Client: The target is a DUF4326 domain-containing protein from Mycobacteriaceae: MPERIQRKRTKGWKTPMCSCGCGTPARYVGRPGKWGNPFQVIETTPGHWSVIDENDVDYTEPPGGWTNKQRAMWKATGLYHNELVQWSEKHMMLPELRGHDLVCWCPLDSPCHADVLLHHANWDDAHA

The starting binder is an antibody Fv: VH: QVQLQQSGPELVKPGASVKMSCKASGYHFTLYFMGWVKQRTGQGLEWIGEIAPKYDHTYYNEKFKDKATLTADKSSNTAYMQLSSLTSEDSAVYFCARSLGLVIPHYAYWGQGTTVTVSS VL: DIELTQSPASLSASVGETVTITCRASGNIYNNLAWYQQKQGKSPQLLVYKASNLADGVPSRFSGSGSGTQYSLKINSLQPEDFGSYYCQHRGGDDSHTFGGGTKLEIK

Computed backbone of the complex, before any changes:
């Protein structure tokens, strides 16, 4: 099963080769790029987290923001999912991700749009 | 399709603990929230909490933080709720419920409920 | 935390009538509101999500509407199988899933 890999800022870190044996590095799906999540989790006041898109539209539900960052991260991931399922070109583009490990910055124990991409790239045939 | 099969009824004594299960099938268990809801006889619905099995993230109603413990076993596609220090107020039907979408919060699929009866 | 005030608490109506159940939130919930039906002795069933979207398999006589703090569930041409309890639900803030107090619909 393809996996999510966390990109690191540590000295010497390099994108690993994709575990599928394709001979190329794992696929980066973060910003900037067509697979990046435009819904950003931002600490807008100390201890309070908002979800704002690249056009400064605010999707934050609780007044003043979530106090649990993981809730904000789930919201951003869910918004990405909704955008992805409505994307008319996704059926032509998702196959490029099928079977490949995906790289983004998010910690592996946190919600991430890359998990949404892994699901839709690898399971859409089983559920079509 | 999506099915949530809950464990059978429990008759327990005050002060004891009980652990109930919710076995999921028909979907990718780790990609959705599994919520837990309490309903006392003749009463409304009360949210206990939910778990995201992929990351073992748990979220609790403040009223239930010291009462309920949510866990999940990804290898068996089963969510669990343990209730501790039982009192007569814990006698209720307990439902598990799966979120509608991958991260959409509304509960589309519900188990049949587990009845817990606390009697001395 | 957001509180949901559901009204009426109980309602009697005849088959064929149109009924409306309301749910008022203590603050803006941005259409993050669901409606559930629960028949006696059964699990809740999702009717409406995101205020106005019908869940799969729900008859078109059900409709949800509203925005901001005021939301409604409307049942056109009431059928005998529509009796039971109805709950609105909102997921908000940190660790909050709030249910309305419920509306018991009795059909005569």
């Amino acid at each position: 099963m393809p996996e999510r890999i966390q990109r690191k800022r540590t000295k010497g870190w390099k994108t690993p080769m994709c575990s599928c044996g394709c001979g190329t590095p794992a696929r980066y799906v973060g910003r900037p790029g067509k697979w990046g999540n435009p819904f950003q989790v931002i600490e807008t006041t100390p201890g309070h987290w908002s979800v704002i898109d690249e056009n400064d539209v605010d999707y934050t539900e609780p007044p003043g923001g979530w106090t649990n960052k993981q809730r904000a991260m789930w919201k951003a991931t869910g918004l990405y999912h909704n955008e992805l399922v409505q994307w008319s070109e996704k059926h032509m583009m998702l196959p490029e991700l099928r079977g490949h490990d995906l790289v983004c910055w998010c910690p592996l124990d946190s919600p991430c749009h890359a998990d949404v991409l892994l699901h839709h790239a690898n399971w859409d045939d089983a559920h079509a | 399709q999506v099915q949530l099969q809950q464990s059978g009824p429990e008759l327990v004594k005050p002060g004891a603990s009980v652990k109930m299960s919710c076995k999921a099938s028909g979907y990718h268990f780790t990609l959705y929230f599994m919520g837990w809801v309490k309903q006392r006889t003749g009463q409304g619905l009360e949210w206990i909490g939910e778990i995201a099995p992929k990351y073992d993230h748990t979220y609790y109603n403040e009223k239930f933080k010291d009462k309920a413990t949510l866990t999940a076993d990804k290898s068996s596609n089963t969510a669990y709720m343990q209730l501790s220090s039982l009192t007569s107020e814990d006698s209720a039907v307990y439902f598990c419920a799966r979120s509608l979408g991958l991260v959409i919060p509304h509960y589309a699929y519900w188990g049949q409920g587990t009845t817990v009866t606390v009697s001395s | 935390d957001i509180e949901l005030t559901q009204s009426p608490a109980s309602l009697s109506a005849s088959v064929g009538e149109t009924v409306t159940i309301t749910c008022r939130a203590s603050g803006n919930i941005y259409n993050n509101l669901a409606w559930y039906q629960q028949k006696q002795g059964k699990s809740p069933q999702l009717l409406v999500y995101k205020a106005s979207n019908l869940a799969d398999g729900v008859p078109s006589r059900f409709s949800g509407s509203g925005s901001g703090t005021q939301y409604s569930l409307k049942i056109n041409s009431l059928q005998p199988e529509d009796f039971g309890s109805y709950y609105c639900q909102h997921r908000g803030g940190d660790d909050s899933h709030t249910f309305g107090g419920g509306t018991k619909l009795e059909i005569k």

What does the site look like?

Consultant: It centres on target Arg71 and Trp74, in a helix. Arg71 forms salt bridges with heavy-chain Glu50 and light-chain Asp95, while heavy-chain Phe33, Ala52, Tyr55 and Tyr59 surround Trp74. The heavy chain also reaches the target's Asp109 to Pro111 loop, Asp115 and His119, and the light chain meets target Thr67 and Asn68. Numbering is sequential along each chain. All structures and binding changes here come from computer modelling rather than measurement.

Client: Call the best design so far the parent. What does heavy-chain Y55V do?

Consultant: Predicted binding is greatly reduced. Tyr55, in CDR-H2, lies against target Trp74, Asp109, Ser110 and Pro111 and hydrogen-bonds to Asp115. With valine, the model finds no reliable binding arrangement. A short, branched side chain probably cannot span that surface, and it has no hydroxyl to offer.

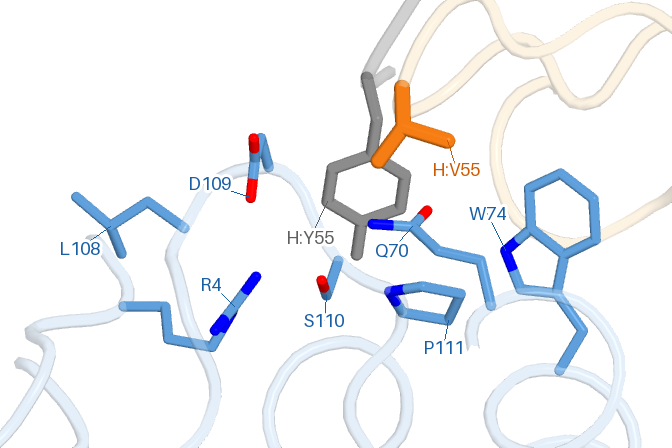
Heavy-chain Y55V, with the old side chain gray, the new one orange, and target residues including Trp74 and Pro111 blue. Each close-up shows one of several predicted models, with close polar atoms joined by dashes; the text follows the consensus of the predictions, so the two can differ.

Client: And light-chain D94I?

Consultant: This mutant is expected to be a much weaker binder. Asp94, in CDR-L3, hydrogen-bonds to the backbone of target Thr67 and Asn68 and to the Thr67 side chain. Isoleucine's side chain can make none of those bonds, which may be why the mutant cannot be placed with confidence.

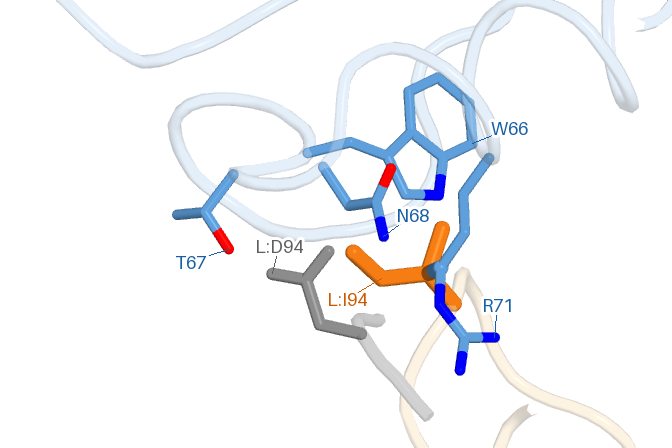
Light-chain D94I with target Trp66, Thr67, Asn68 and Arg71.

Client: What about heavy-chain L31F?

Consultant: Predicted affinity is higher, and this becomes the parent. Leu31, in CDR-H1, contacts target His119; phenylalanine keeps that contact and adds Val116. The broad ring seems to cover more of this helical surface.

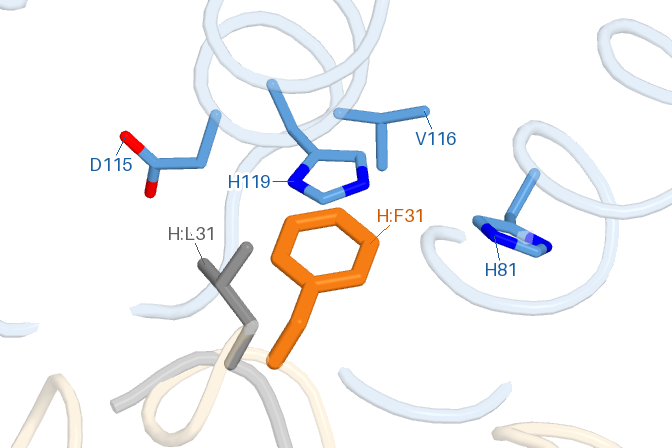
Heavy-chain L31F beside target Val116 and His119.

Client: How do heavy-chain K54H and Y59E fare together?

Consultant: They are predicted to be very harmful. In the parent's CDR-H2, Lys54 rests against target Asp115, while Tyr59 leans on Arg71 and hydrogen-bonds to Trp74. The mutant has no dependable modelled complex. Losing a positive charge beside an aspartate could matter, as could trading an aromatic ring for an acid, but the effects cannot be separated.

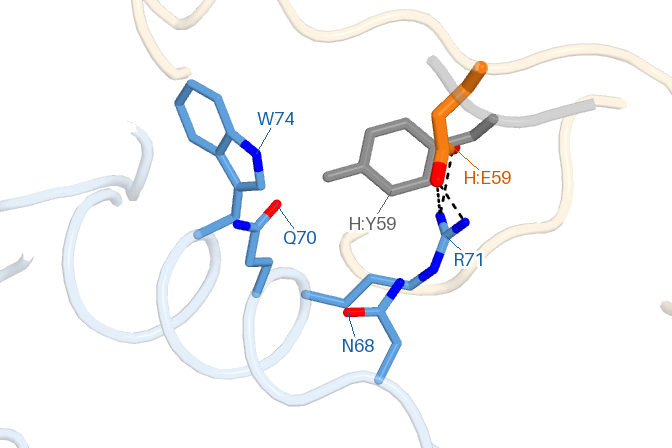
Heavy-chain Y59E near target Gln70, Arg71 and Trp74.

Client: And heavy-chain Y55G with Y59F?

Consultant: By the model, this mutant is far less likely to bind, and its position on the target is uncertain. Glycine removes the side chain linking target Trp74, Pro111 and Asp115, while Phe59 lacks the hydroxyl for the bond to Trp74. Given Y55V, the loss of Tyr55 may be enough, so we learn little about Y59F.

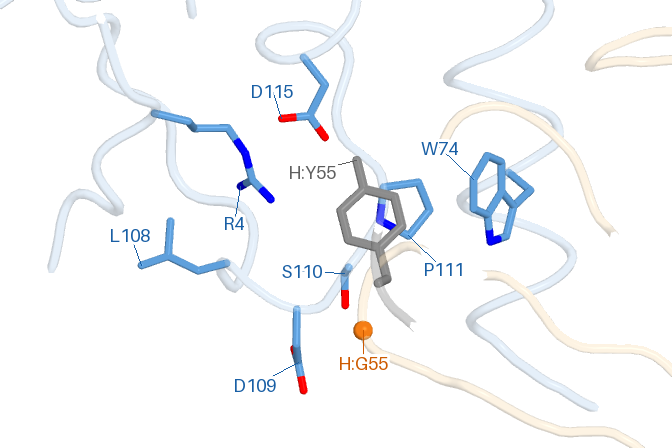
Heavy-chain Y55G with target Trp74, Pro111 and Asp115.

Client: What happens with heavy-chain F33Y and L102M?

Consultant: Predicted binding is greatly improved, and both swaps carry forward. In CDR-H1, Phe33 contacts target Trp74; tyrosine keeps that contact and also lies against Arg71 and hydrogen-bonds to it. In CDR-H3, Leu102 touches target Trp74, Thr77 and Gly78, whereas Met102 touches Thr77, Gly78 and His81 and hydrogen-bonds to Trp74 through its own backbone. Elsewhere, light-chain Asp94 gains contact with target Trp66, and heavy-chain Tyr59 loses its bond to Trp74. The added hydroxyl and the flexible methionine both plausibly help, but neither can take the credit alone.

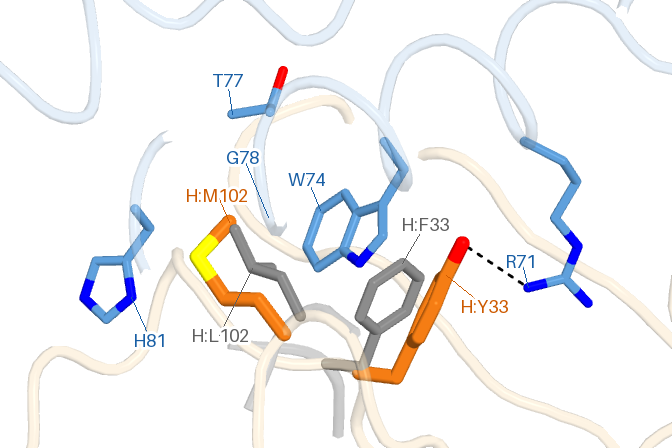
Heavy-chain F33Y and L102M with target Arg71, Trp74, Gly78 and His81.

Client: What about heavy-chain F31R with E50D?

Consultant: Predicted affinity is much lower. In the parent, Phe31 sits against target His119, and Glu50, in CDR-H2, pairs with target Arg71. No trustworthy complex emerges for the mutant. Aspartate keeps the charge but may be too short for the salt bridge, and arginine puts a charge where a nonpolar ring seems to fit.

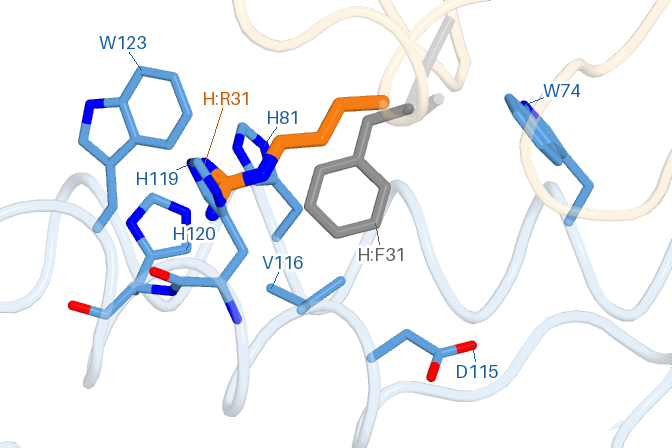
Heavy-chain F31R laid onto the parent's pose, near target Val116 and His119.

Client: And heavy-chain K54P with Y55F?

Consultant: The result is expected to be a far weaker binder. Pro54 touches target Trp74 in place of lysine's contact with Asp115. Phe55 still meets target Trp74, Ser110 and Pro111, but loses Asp109 and Asp115, hydrogen bond included. Heavy-chain Phe31 gains target His81, and light-chain Asp94 loses Trp66. Both swaps let go of Asp115, which is a likely cause, though proline may also strain the loop.

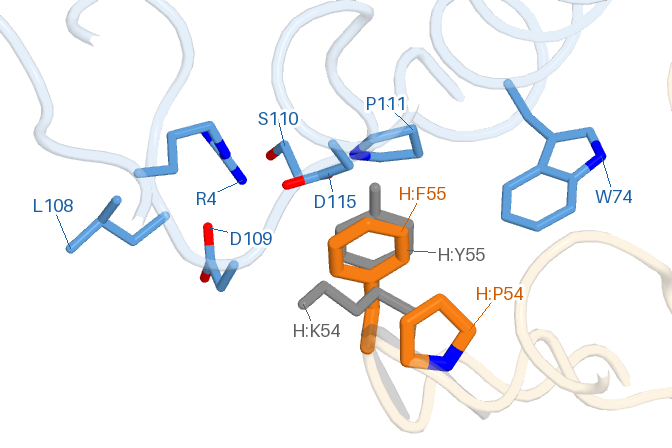
Heavy-chain K54P and Y55F with target Trp74, Pro111 and Asp115.

Client: What does heavy-chain H57F do?

Consultant: It is predicted to be harmful. Either ring at this CDR-H2 position contacts target Gln70 and Pro111, but only histidine hydrogen-bonds to the backbone of Asp109. Its ring nitrogen therefore appears to supply something that shape alone cannot.

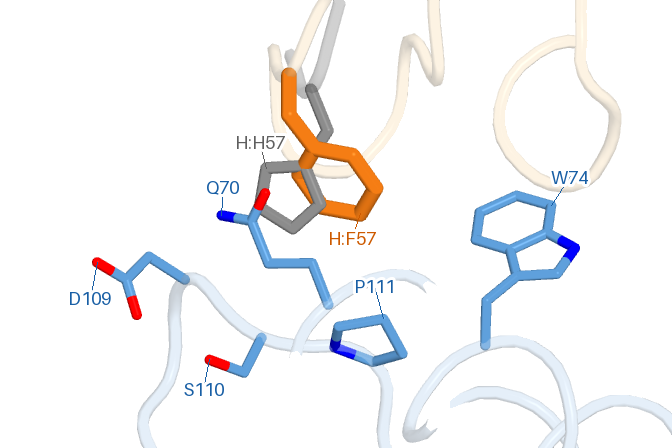
Heavy-chain H57F beside target Gln70, Asp109 and Pro111.

Client: And heavy-chain H57F combined with light-chain D94N?

Consultant: Predicted binding is reduced relative to the parent. Phe57 again lacks the bond to target Asp109. Asn94 keeps aspartate's hydrogen bonds to target Thr67 and Arg71 and its contact with Trp66, gains Pro62, and loses Asn68 and the close fit against Thr67. The drop is broadly like that for H57F alone, suggesting that a small polar residue is tolerated here better than isoleucine.

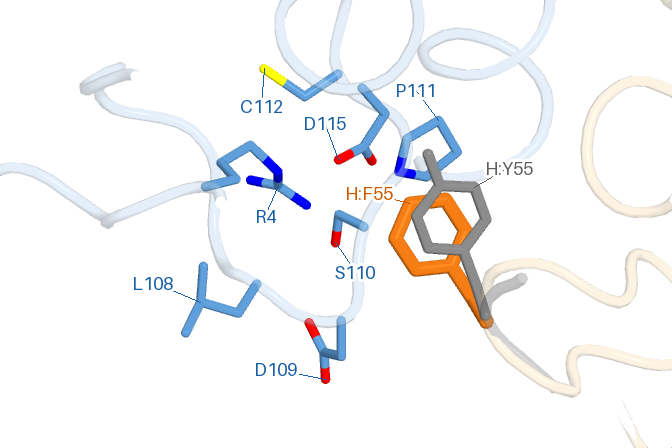
Heavy-chain Y55F laid onto the parent's pose, near target Pro111, Cys112 and Asp115.

Client: Taking those positions in a different pairing, what about heavy-chain Y55F with light-chain D94W, which comes between H57F alone and that double mutant?

Consultant: By the model, it is much less likely to bind than the same parent, and it has no convincing placement. Phe55 lacks the hydroxyl that bonds to target Asp115. Tryptophan replaces a small acid bonded to target Thr67 and Asn68 with a bulky ring that may crowd the loop. Either swap could be responsible, so the contrast with the milder D94N pairing is only suggestive.

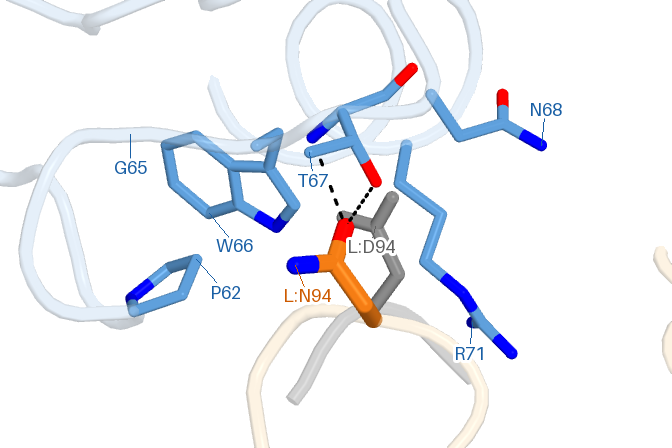
Light-chain D94N with target Pro62, Trp66, Thr67 and Asn68.

Client: How about heavy-chain Y32K and K54S?

Consultant: Predicted affinity falls a long way. Tyr32, in CDR-H1, only grazes target Trp74 and His81, and Lys32 grazes just Trp74. Ser54 gives up lysine's contact with target Asp115 and finds no lasting partner. Heavy-chain His28 also loses its hydrogen bond and contact with target His119, and heavy-chain Val103 loses Lys75. Tyr32 may support the neighbouring loops, but losing Asp115 is an equally plausible cause.

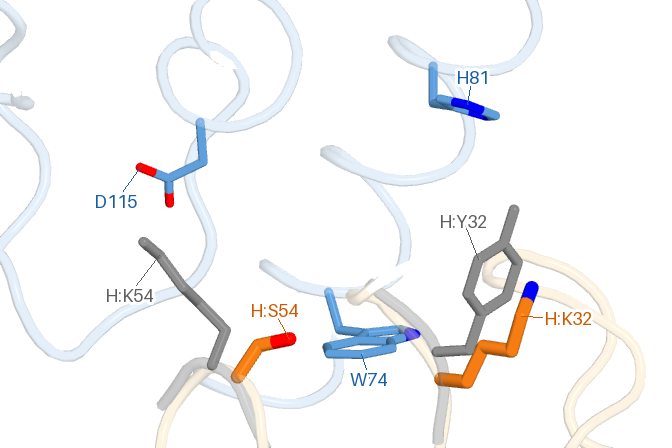
Heavy-chain Y32K and K54S with target Trp74, His81 and Asp115.

Client: What about heavy-chain A52L with light-chain Y30G?

Consultant: This is expected to be a stronger binder, and it becomes the parent. Leu52, in CDR-H2, contacts target Trp74 as alanine does, perhaps filling the space more fully. In CDR-L1, Tyr30 rests on target Pro63, which glycine only brushes. Light-chain Asn28 now meets Pro63 instead, and light-chain Asn32 hydrogen-bonds to the backbone of target Glu61. Heavy-chain Phe31 gains target Trp74, while heavy-chain Met102 loses Thr77. Removing the tyrosine may let its loop settle closer, but each swap's share is unknown.

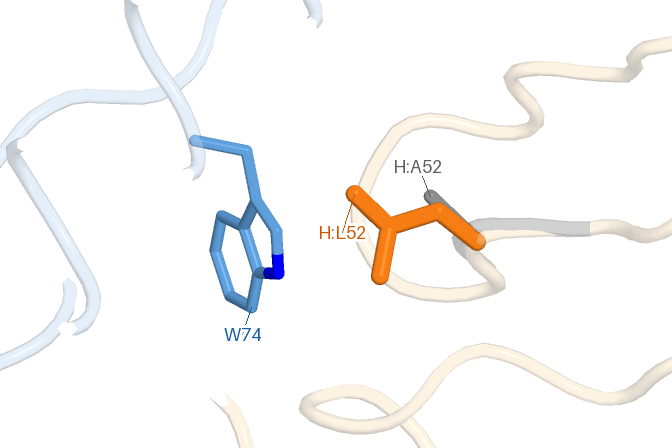
Heavy-chain A52L beside target Trp74.

Client: And light-chain N28I with D95R?

Consultant: The pair is predicted to be strongly harmful. Asn28 contacts target Pro63, while Asp95, in CDR-L3, only skims Arg71 in this parent. Neither replacement holds a consistent contact. The binder shifts, light-chain Asn32 leaves target Glu61, and the backbone of light-chain Asp94 loses its bond to Arg71. Reversing a charge near that arginine could drive the shift, though Ile28 may contribute.

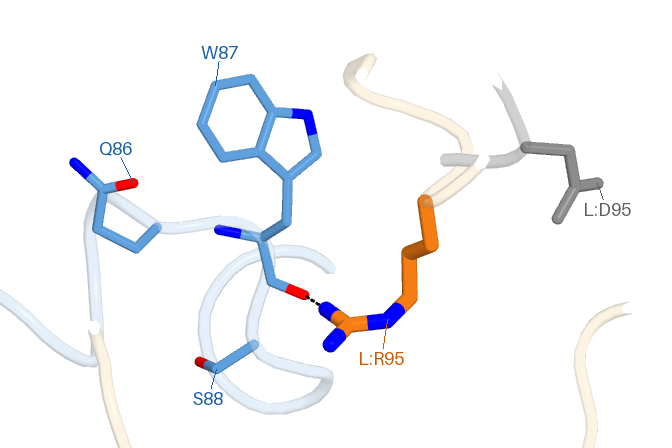
Light-chain D95R, with the parent laid onto the new pose, and target Gln86, Trp87 and Ser88.

Client: What happens with heavy-chain F31R and light-chain G92L?

Consultant: Predicted binding is sharply reduced, and the model cannot settle on a complex. The parent's Phe31 contacts target Trp74, Val116 and His119, a patch that probably suits arginine poorly. Gly92, in CDR-L3, lies just within reach of target Glu61, Pro62 and Trp66, where leucine might lack room. Both mutants containing Arg31 fare badly, but neither isolates it.

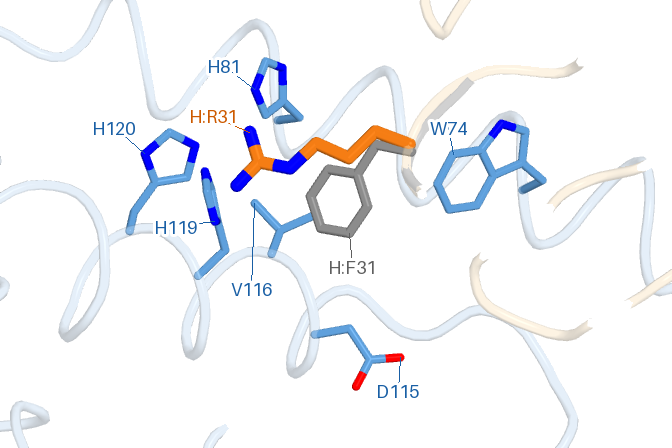
Heavy-chain F31R laid onto the parent's pose, with target Trp74, Val116 and His119.

Client: Which design is best overall?

Consultant: The one carrying heavy-chain L31F, F33Y, A52L and L102M with light-chain Y30G. Its interface is modelled with confidence, and its predicted affinity is much higher than the starting design's. Its sequence is: VH: QVQLQQSGPELVKPGASVKMSCKASGYHFTFYYMGWVKQRTGQGLEWIGEILPKYDHTYYNEKFKDKATLTADKSSNTAYMQLSSLTSEDSAVYFCARSLGMVIPHYAYWGQGTTVTVSS VL: DIELTQSPASLSASVGETVTITCRASGNIGNNLAWYQQKQGKSPQLLVYKASNLADGVPSRFSGSGSGTQYSLKINSLQPEDFGSYYCQHRGGDDSHTFGGGTKLEIK

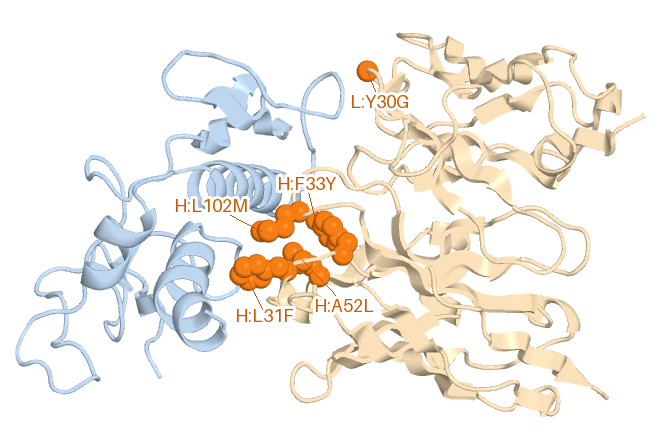
The final complex, with the target pale blue, the binder pale orange, and side chains that differ from the start as orange spheres.

Client: So what does this target want from a binder?

Consultant: The predictions favor nonpolar cover around target Trp74, edged with well-placed polar groups. On the heavy chain, that means an aromatic ring at 31 for target Val116 and His119, and Glu50 and Tyr33 for target Arg71. Hydrophobic Leu52 and Met102 flank Trp74, although they and Tyr33 are supported only by paired swaps. Heavy-chain Tyr55 and Lys54 hold target Asp115, and heavy-chain His57 bonds to the backbone of target Asp109. On the light chain, the model prefers a small hydrogen-bonding residue such as Asp94 against target Thr67 and Asn68.

The predictions argue against shrinking heavy-chain Tyr55 or putting nonpolar side chains at heavy-chain 57 or light-chain 94. More tentatively, they disfavor removing the Tyr55 hydroxyl, replacing heavy-chain Lys54, and placing arginine at heavy-chain 31 or light-chain 95.